# Fitting a minibinder to a YrrS family protein

How does a small helical protein hold on to a surface where exposed aromatic rings lie among charged side chains and open backbone groups? The rings need nonpolar cover, while their polar neighbours need partners to replace the water they lose. That was the problem posed by a patch of strands and loops on a YrrS family protein from the Bacillus cereus group.

The target sequence was: QEKGSQTNPSWKPIGTEQGAKPEMKFKEGTVDWSEMKKAISYAVDVPESQLIFDFIGNNGNNKAYGNVRDKQSNKKYKVNIDWVENQGWKPASVQVVK

The starting binder, 65 residues long, was: DEEFMSEEELMESYNQPLFRKIRKAMKKRDPAAIKELLEFVEQHGDDPAMKIAYRILKRRYRRLT

The predicted pose of the binder on its target:
């Protein structure tokens, strides 16, 4: 579905320490948080240190989203990520937002 | 699951900068800060956490204006 969203057929899951399913914990300092940040950084091709993670939220079972900003360009992104069993989060879409 | 959490439980279970900003704005009774957070929440999700954040902020904004 195309509403200013971009997809990349070369995206792959980022790997995981977890397993078949994520624990879906949205608290800073958890393994989920660390892996979600990694997937979002990969999706937008911006190092984590150059992103501000305004919010990472629940997008349904085994699905998450992130609202992030690039510190250098001031571009804002909404990133959707989907879990792949035993392989971790895979970017699903990236949308540049206002 | 998250639909049945109290406001305090939700803020703690996420423990992200957004909810810390919400808690701070609530304590300061700062209507401009609350309005900015309402605008953010309205634009950026419709999941249970954002619905509860909206409700918290809207209720406080009404009391301050």
């Amino acid at each position: 579905q195309e509403k200013g969203s971009q997809t990349n057929p070369s995206w792959k899951p980022i790997g995981t320490e977890q397993g078949a399913k994520p624990e879906m914990k949205f608290k800073e300092g958890t393994v989920d948080w660390s892996e979600m940040k990694k997937a979002i950084s990969y999706a937008v091709d911006v190092p984590e240190s150059q992103l501000i993670f305004d919010f990472i939220g629940n997008n349904g079972n085994n699905k998450a989203y992130g609202n992030v900003r690039d510190k250098q360009s001031n571009k804002k992104y909404k990133v959707n990520i989907d879990w792949v069993e035993n392989q971790g989060w895979k970017p699903a879409s990236v949308q540049v937002v206002k | 699951d998250e639909e049945f959490m109290s406001e305090e439980e939700l803020m703690e279970s996420y423990n992200q900068p957004l909810f810390r900003k919400i808690r701070k704005a609530m304590k300061k009774r700062d209507p401009a800060a609350i309005k900015e957070l309402l605008e953010f929440v309205e634009q950026h999700g419709d999941d249970p956490a954002m619905k509860i954040a909206y409700r918290i902020l809207k209720r406080r904004y009404r009391r301050l204006t």

Nothing here was measured; every structure and outcome was predicted by computation.

In the starting model, binder residues Y14, Q16, L18, F19, F40 and M50 gathered around F55 on a target strand. Binder E12 and R20 formed salt bridges with target loop residues K27 and E28, while binder H44 and D47 hydrogen-bonded to target N67 and Y65. A script made each candidate by changing the best design so far, the parent sequence.

## 1. Q16N, H44S and G45A

According to the prediction, Q16N, H44S and G45A made the binder far worse at holding the target. In the parent's loops, Q16 had hydrogen-bonded to the backbone of target F26 and I56, H44 had bonded to target N67, and G45 had grazed target Y65. The candidate could not be placed reliably. The shorter asparagine and serine may have fallen short of their partners.

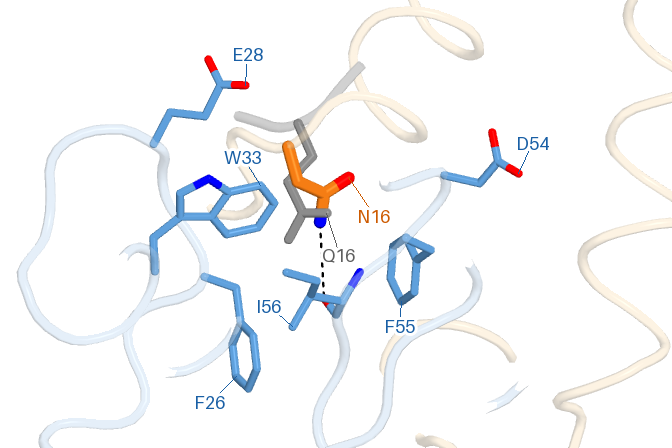
Q16N, with the old side chain gray, the new one orange, and target residues including F26, W33, F55 and I56 blue. In every panel, a dashed line is a polar contact in that particular model; the description keeps to bonds found in a majority of the models.

## 2. E12L, P17K and R20K

Introducing E12L, P17K and R20K sharply lowered predicted affinity and left the binding pose uncertain. Leucine in the first helix could not reproduce the salt bridge to target K27. In the second helix, P17 had only brushed target E28, while R20 had paired with it. Lysine kept that positive charge but lacked arginine's broad hydrogen-bonding group.

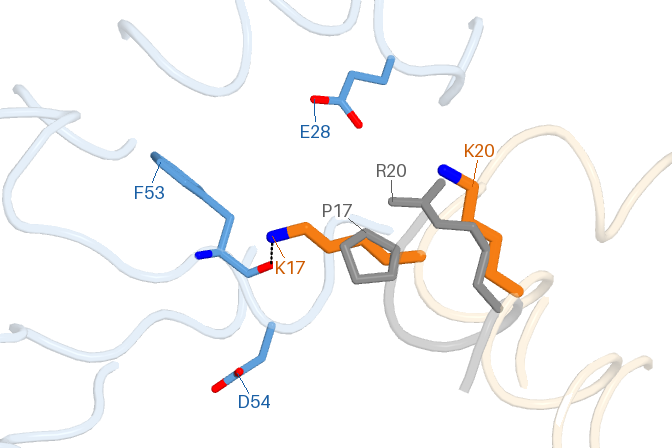
P17K and R20K with target E28, F53 and D54.

## 3. E2Q, S13T and R20I

With E2Q, S13T and R20I, modelled binding deteriorated greatly relative to the parent sequence. Binder E2 and S13 had been on the fringe of the interface, so the likeliest cost was isoleucine's inability to pair with target E28. No dependable pose emerged to confirm this.

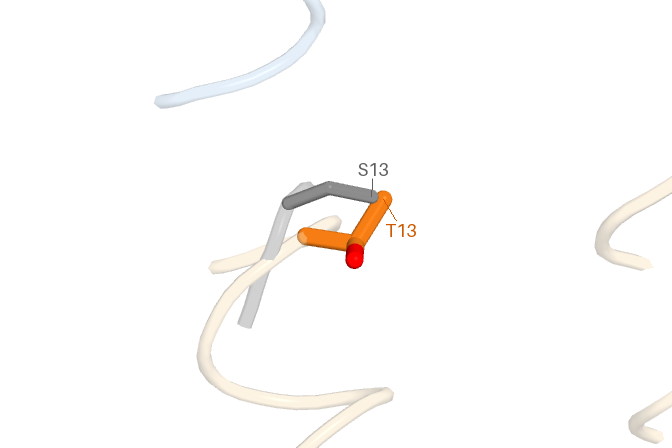
S13T, with no target residue near enough to draw.

## 4. Q16Y and M50Y

The prediction was that Q16Y and M50Y made the binder much worse at holding the target. Both original side chains had rested on target F55, and Q16 also on target W33. With no trustworthy pose, we could only infer that the rigid rings crowded this region, or that glutamine's bonds to the target backbone were missed.

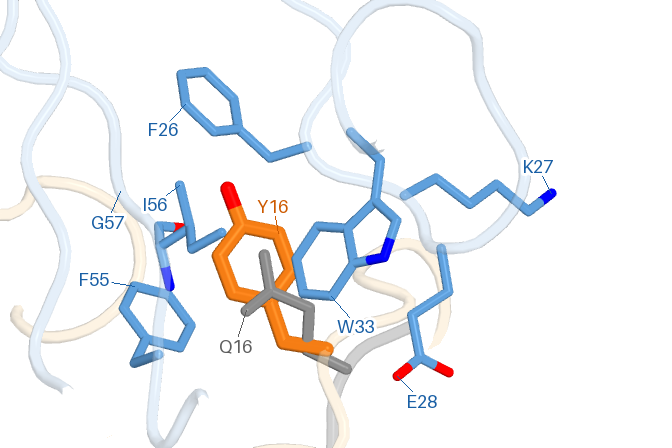
Q16Y laid onto the parent's pose, with target F26, W33, F55 and I56.

## 5. E12A and F19W

Putting E12A and F19W into the binder greatly reduced its computed affinity, and its placement became uncertain. Alanine removed the charge that had paired with target K27. Tryptophan remained aromatic, but may have been too bulky where F19, in the second helix, had met target F55.

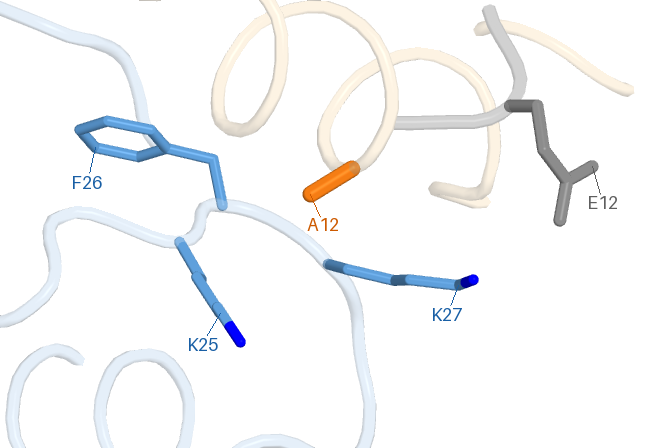
E12A laid onto the parent's pose, with target K25, F26 and K27.

## 6. E2N and Y14W

For E2N and Y14W, predicted binding deteriorated relative to the parent sequence. Binder loop residue Y14 had lain against target F26 and F55, whereas tryptophan found no lasting contact, perhaps because its larger ring did not fit. The binder shifted, bringing its N2, S13 and P17 against target G60, F55 and D54, respectively. Those gains apparently did not repay losses that included the E12 salt bridge and Q16's bond to the target F26 backbone.

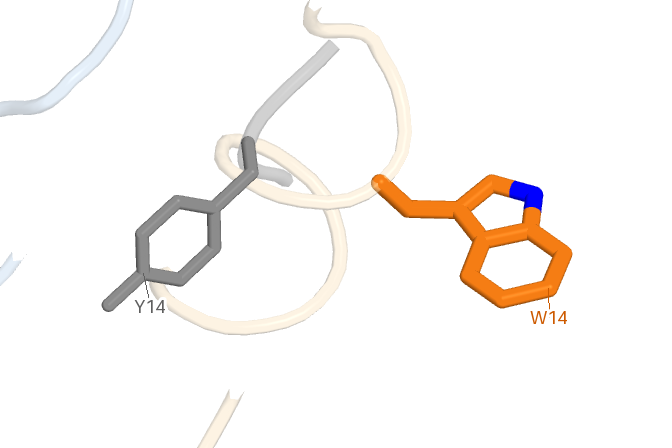
Y14W, with the old binder laid onto the new pose and no target residue near enough to draw.

## 7. M50N

According to the prediction, M50N alone made the binder far worse at holding the target, with no reliable pose. Methionine had reached from the fourth helix to target F55. Asparagine is shorter and polar, which suggested that this position needed reach and a nonpolar surface to cover the ring.

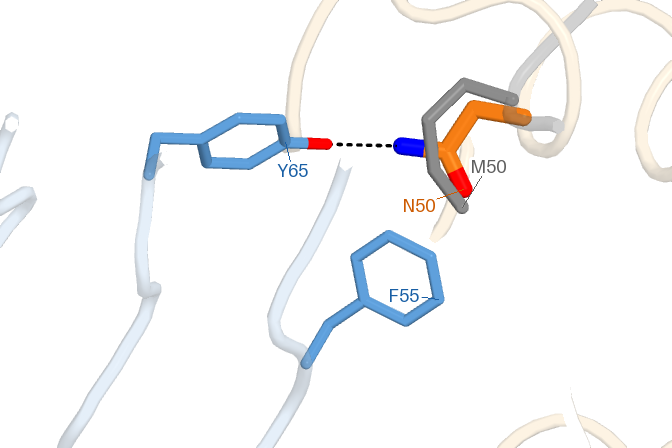
M50N with target F55 and Y65.

## 8. R20T and D47N

Introducing R20T and D47N lowered expected affinity steeply and left the complex unresolved. Threonine could not form a salt bridge with target E28. Binder loop residue D47 had leaned on target Y65 and hydrogen-bonded to it; asparagine, similar in shape but neutral, may have accepted that bond less well.

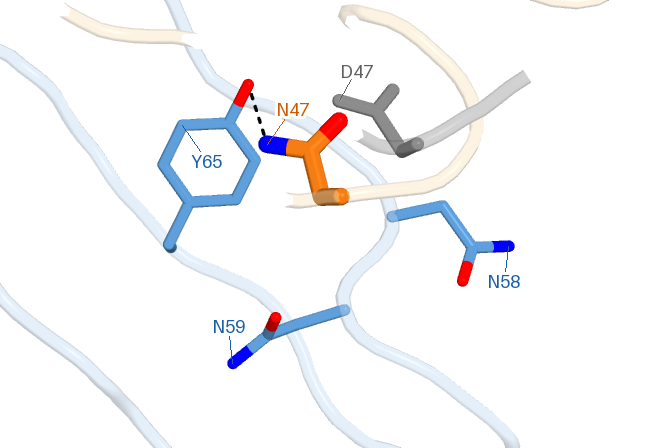
D47N with target N58, N59 and Y65.

## 9. P17V and L18D

With P17V and L18D, modelled binding fell far below that of the parent sequence, and no convincing pose appeared. Binder L18 had covered part of target F55, where burying a charged aspartate would probably be costly. Valine might also have disturbed the start of the second helix, near target E28.

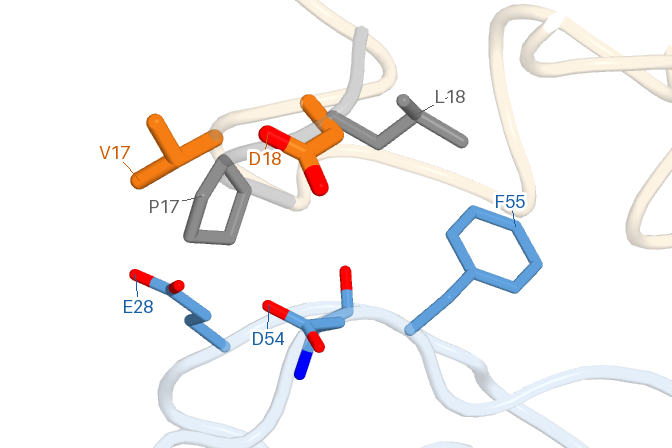
L18D and P17V with target E28, D54 and F55.

## 10. E2Q and E12M

E2Q and E12M were predicted to make the binder worse at holding the target. Binder E2 had scarcely reached target N58, so suspicion fell on position 12, where methionine offered length but no charge for target K27. The candidate's pose was too uncertain to check this.

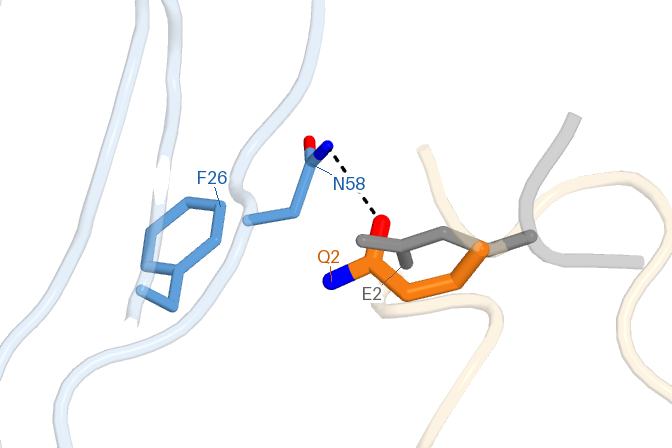
E2Q with target F26 and N58.

## 11. P17R and K27R

Introducing P17R and K27R into the binder's second helix raised its predicted affinity. Where proline had skimmed target E28, R17 lay against target I52 and D54, plausibly suiting that strand with its long chain and positive tip. Binder position 27 made no lasting contact before or after, so R17 was the likelier contributor, though it was not tested alone.

The pose also shifted. Binder M5 met target N58, E12 traded its salt bridge for a bond to the target F26 backbone, and Y14 left target F26 and F55. This candidate became the parent sequence.

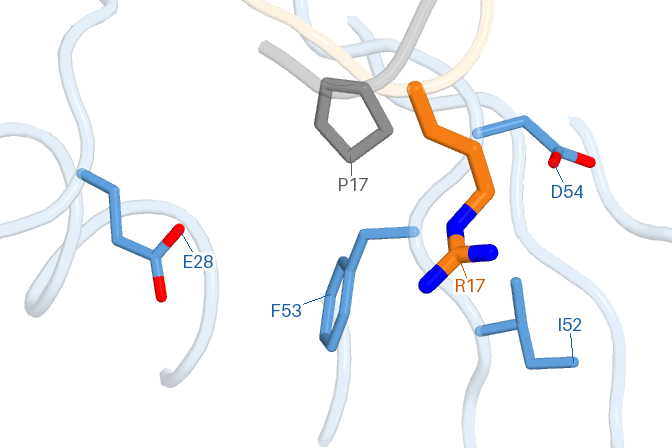
P17R with target E28, I52, F53 and D54.

## 12. I52R

With I52R in the binder's fourth helix, computed binding improved relative to the parent sequence. Neither side chain touched the target consistently, so direct contacts did not explain the gain. The binder moved again, giving up M5's contact with target N58 but recovering the E12 salt bridge and Y14's place against target F26 and F55. The change was carried forward.

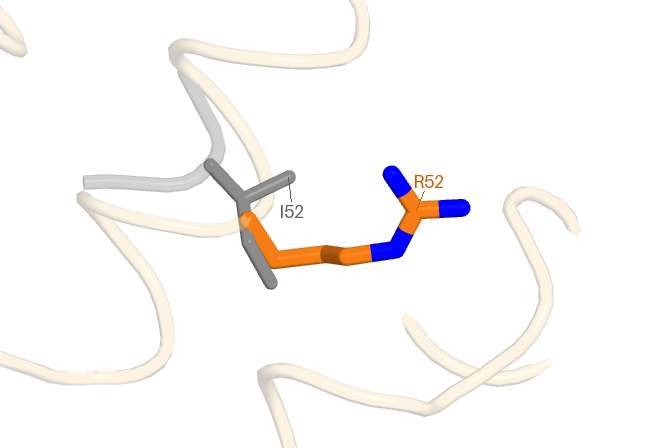
Binder I52R, with no target residue near enough to draw.

## 13. D1G, N15R and K21Q

According to the prediction, D1G, N15R and K21Q made the binder far worse at holding the target, leaving its position unsettled. In the parent, D1 had made no stable contact, N15 had rested on target K27, and K21 had formed a salt bridge with target D54. Glutamine gave up that pairing, and R15 may have been repelled by the target's lysine.

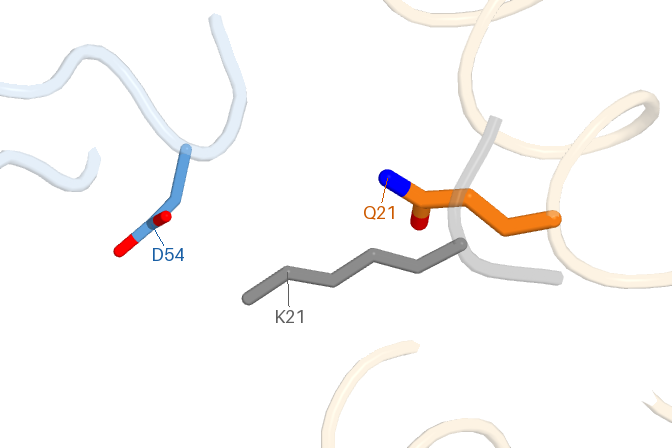
K21Q laid onto the parent's pose, with target D54.

## 14. E12V, R20Q and D47N

Bringing in E12V, R20Q and D47N greatly lowered modelled affinity. These changes neutralized the binder's partners for target K27, E28 and Y65. No reliable pose remained, suggesting that nonpolar packing needed this polar support.

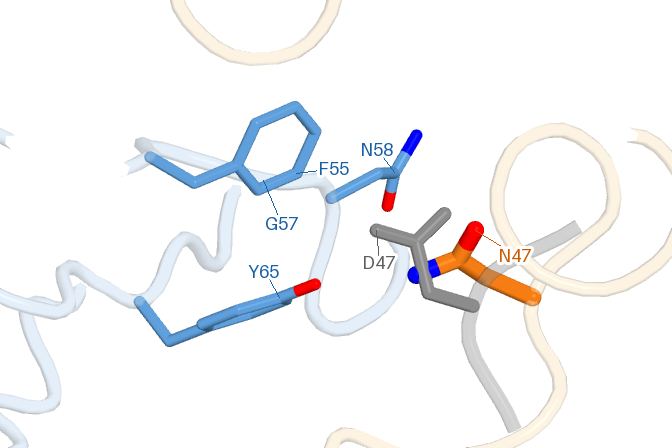
D47N laid onto the parent's pose, with target F55, G57, N58 and Y65.

## 15. E12D, R17T and R20E

For E12D, R17T and R20E, predicted binding deteriorated severely relative to the parent sequence, without a credible pose. Aspartate shortened the reach toward target K27, and threonine removed the salt bridge that R17 by then made with target D54. Glutamate at position 20 probably repelled its former partner, target E28.

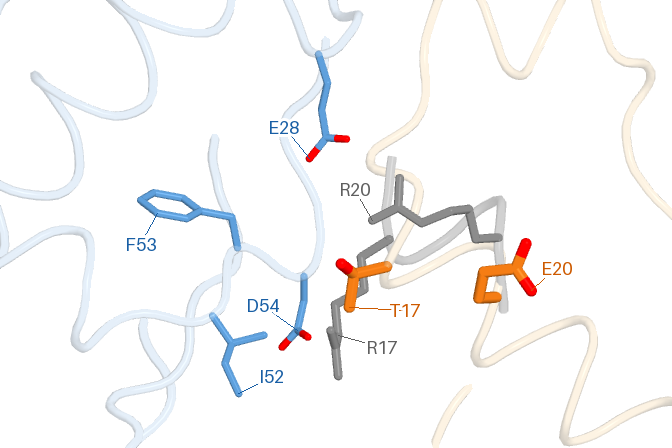
R17T and R20E with target E28, I52, F53 and D54.

## 16. R29G, F40Y and A49V

In the prediction, R29G, F40Y and A49V made the binder better at holding the target, and all were kept. In the parent's third helix, F40 had pressed on target N67; tyrosine only grazed target D54 and N67. V49 in the fourth helix newly brushed target F55, while loop position 29 still had no stable contact.

These light touches explained little, and the benefit may have arisen elsewhere. Binder S13 and N15 gained backbone-to-backbone hydrogen bonds with target K27 and E28, and H44 regained a backbone hydrogen bond to target N67. The salt bridge from binder K21 to target D54 was lost, so it appeared dispensable here.

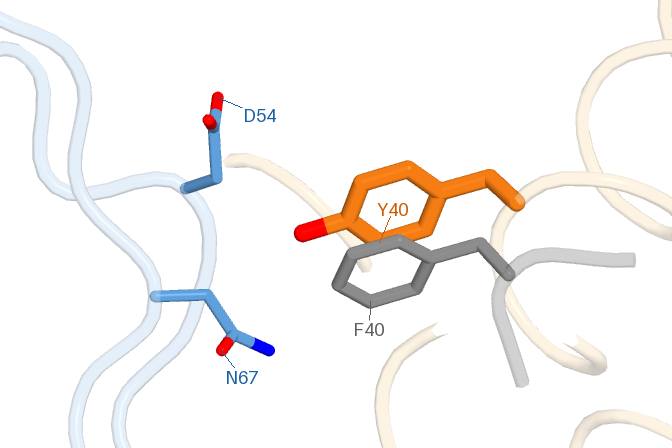
F40Y with target D54 and N67.

## What this target wanted

Candidate 16 was the best overall, carrying P17R, K27R, R29G, F40Y, A49V and I52R. It was predicted to bind far better than the start, with a confidently modelled interface.

Its sequence was: DEEFMSEEELMESYNQRLFRKIRKAMRKGDPAAIKELLEYVEQHGDDPVMKRAYRILKRRYRRLT

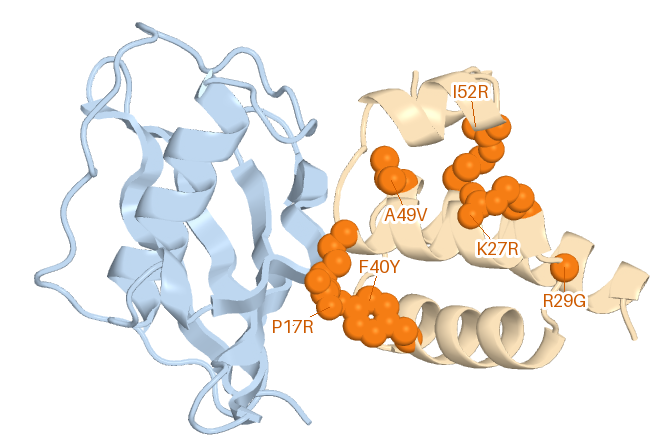
The final complex, with the target pale blue, the binder pale orange, and side chains that differ from the start as orange spheres.

The predictions favored nonpolar cover for target F55, supplied by binder Y14, L18, F19 and M50, with glutamine at 16 bonding to the target backbone. Around that centre they favored matched polar partners: binder E12 for target K27, R20 for E28, R17 for D54, and D47 for Y65. Backbone hydrogen bonds involving binder positions 13, 15, 18 and 44 completed the interface.

The clearest thing to avoid was a short polar residue at binder position 50. Other warnings came from combined changes and were less certain: the predictions disfavored larger rings at 14 and 19, a shorter or aromatic residue at 16, an acid at 18, and removing or reversing the charges that faced target K27 and E28.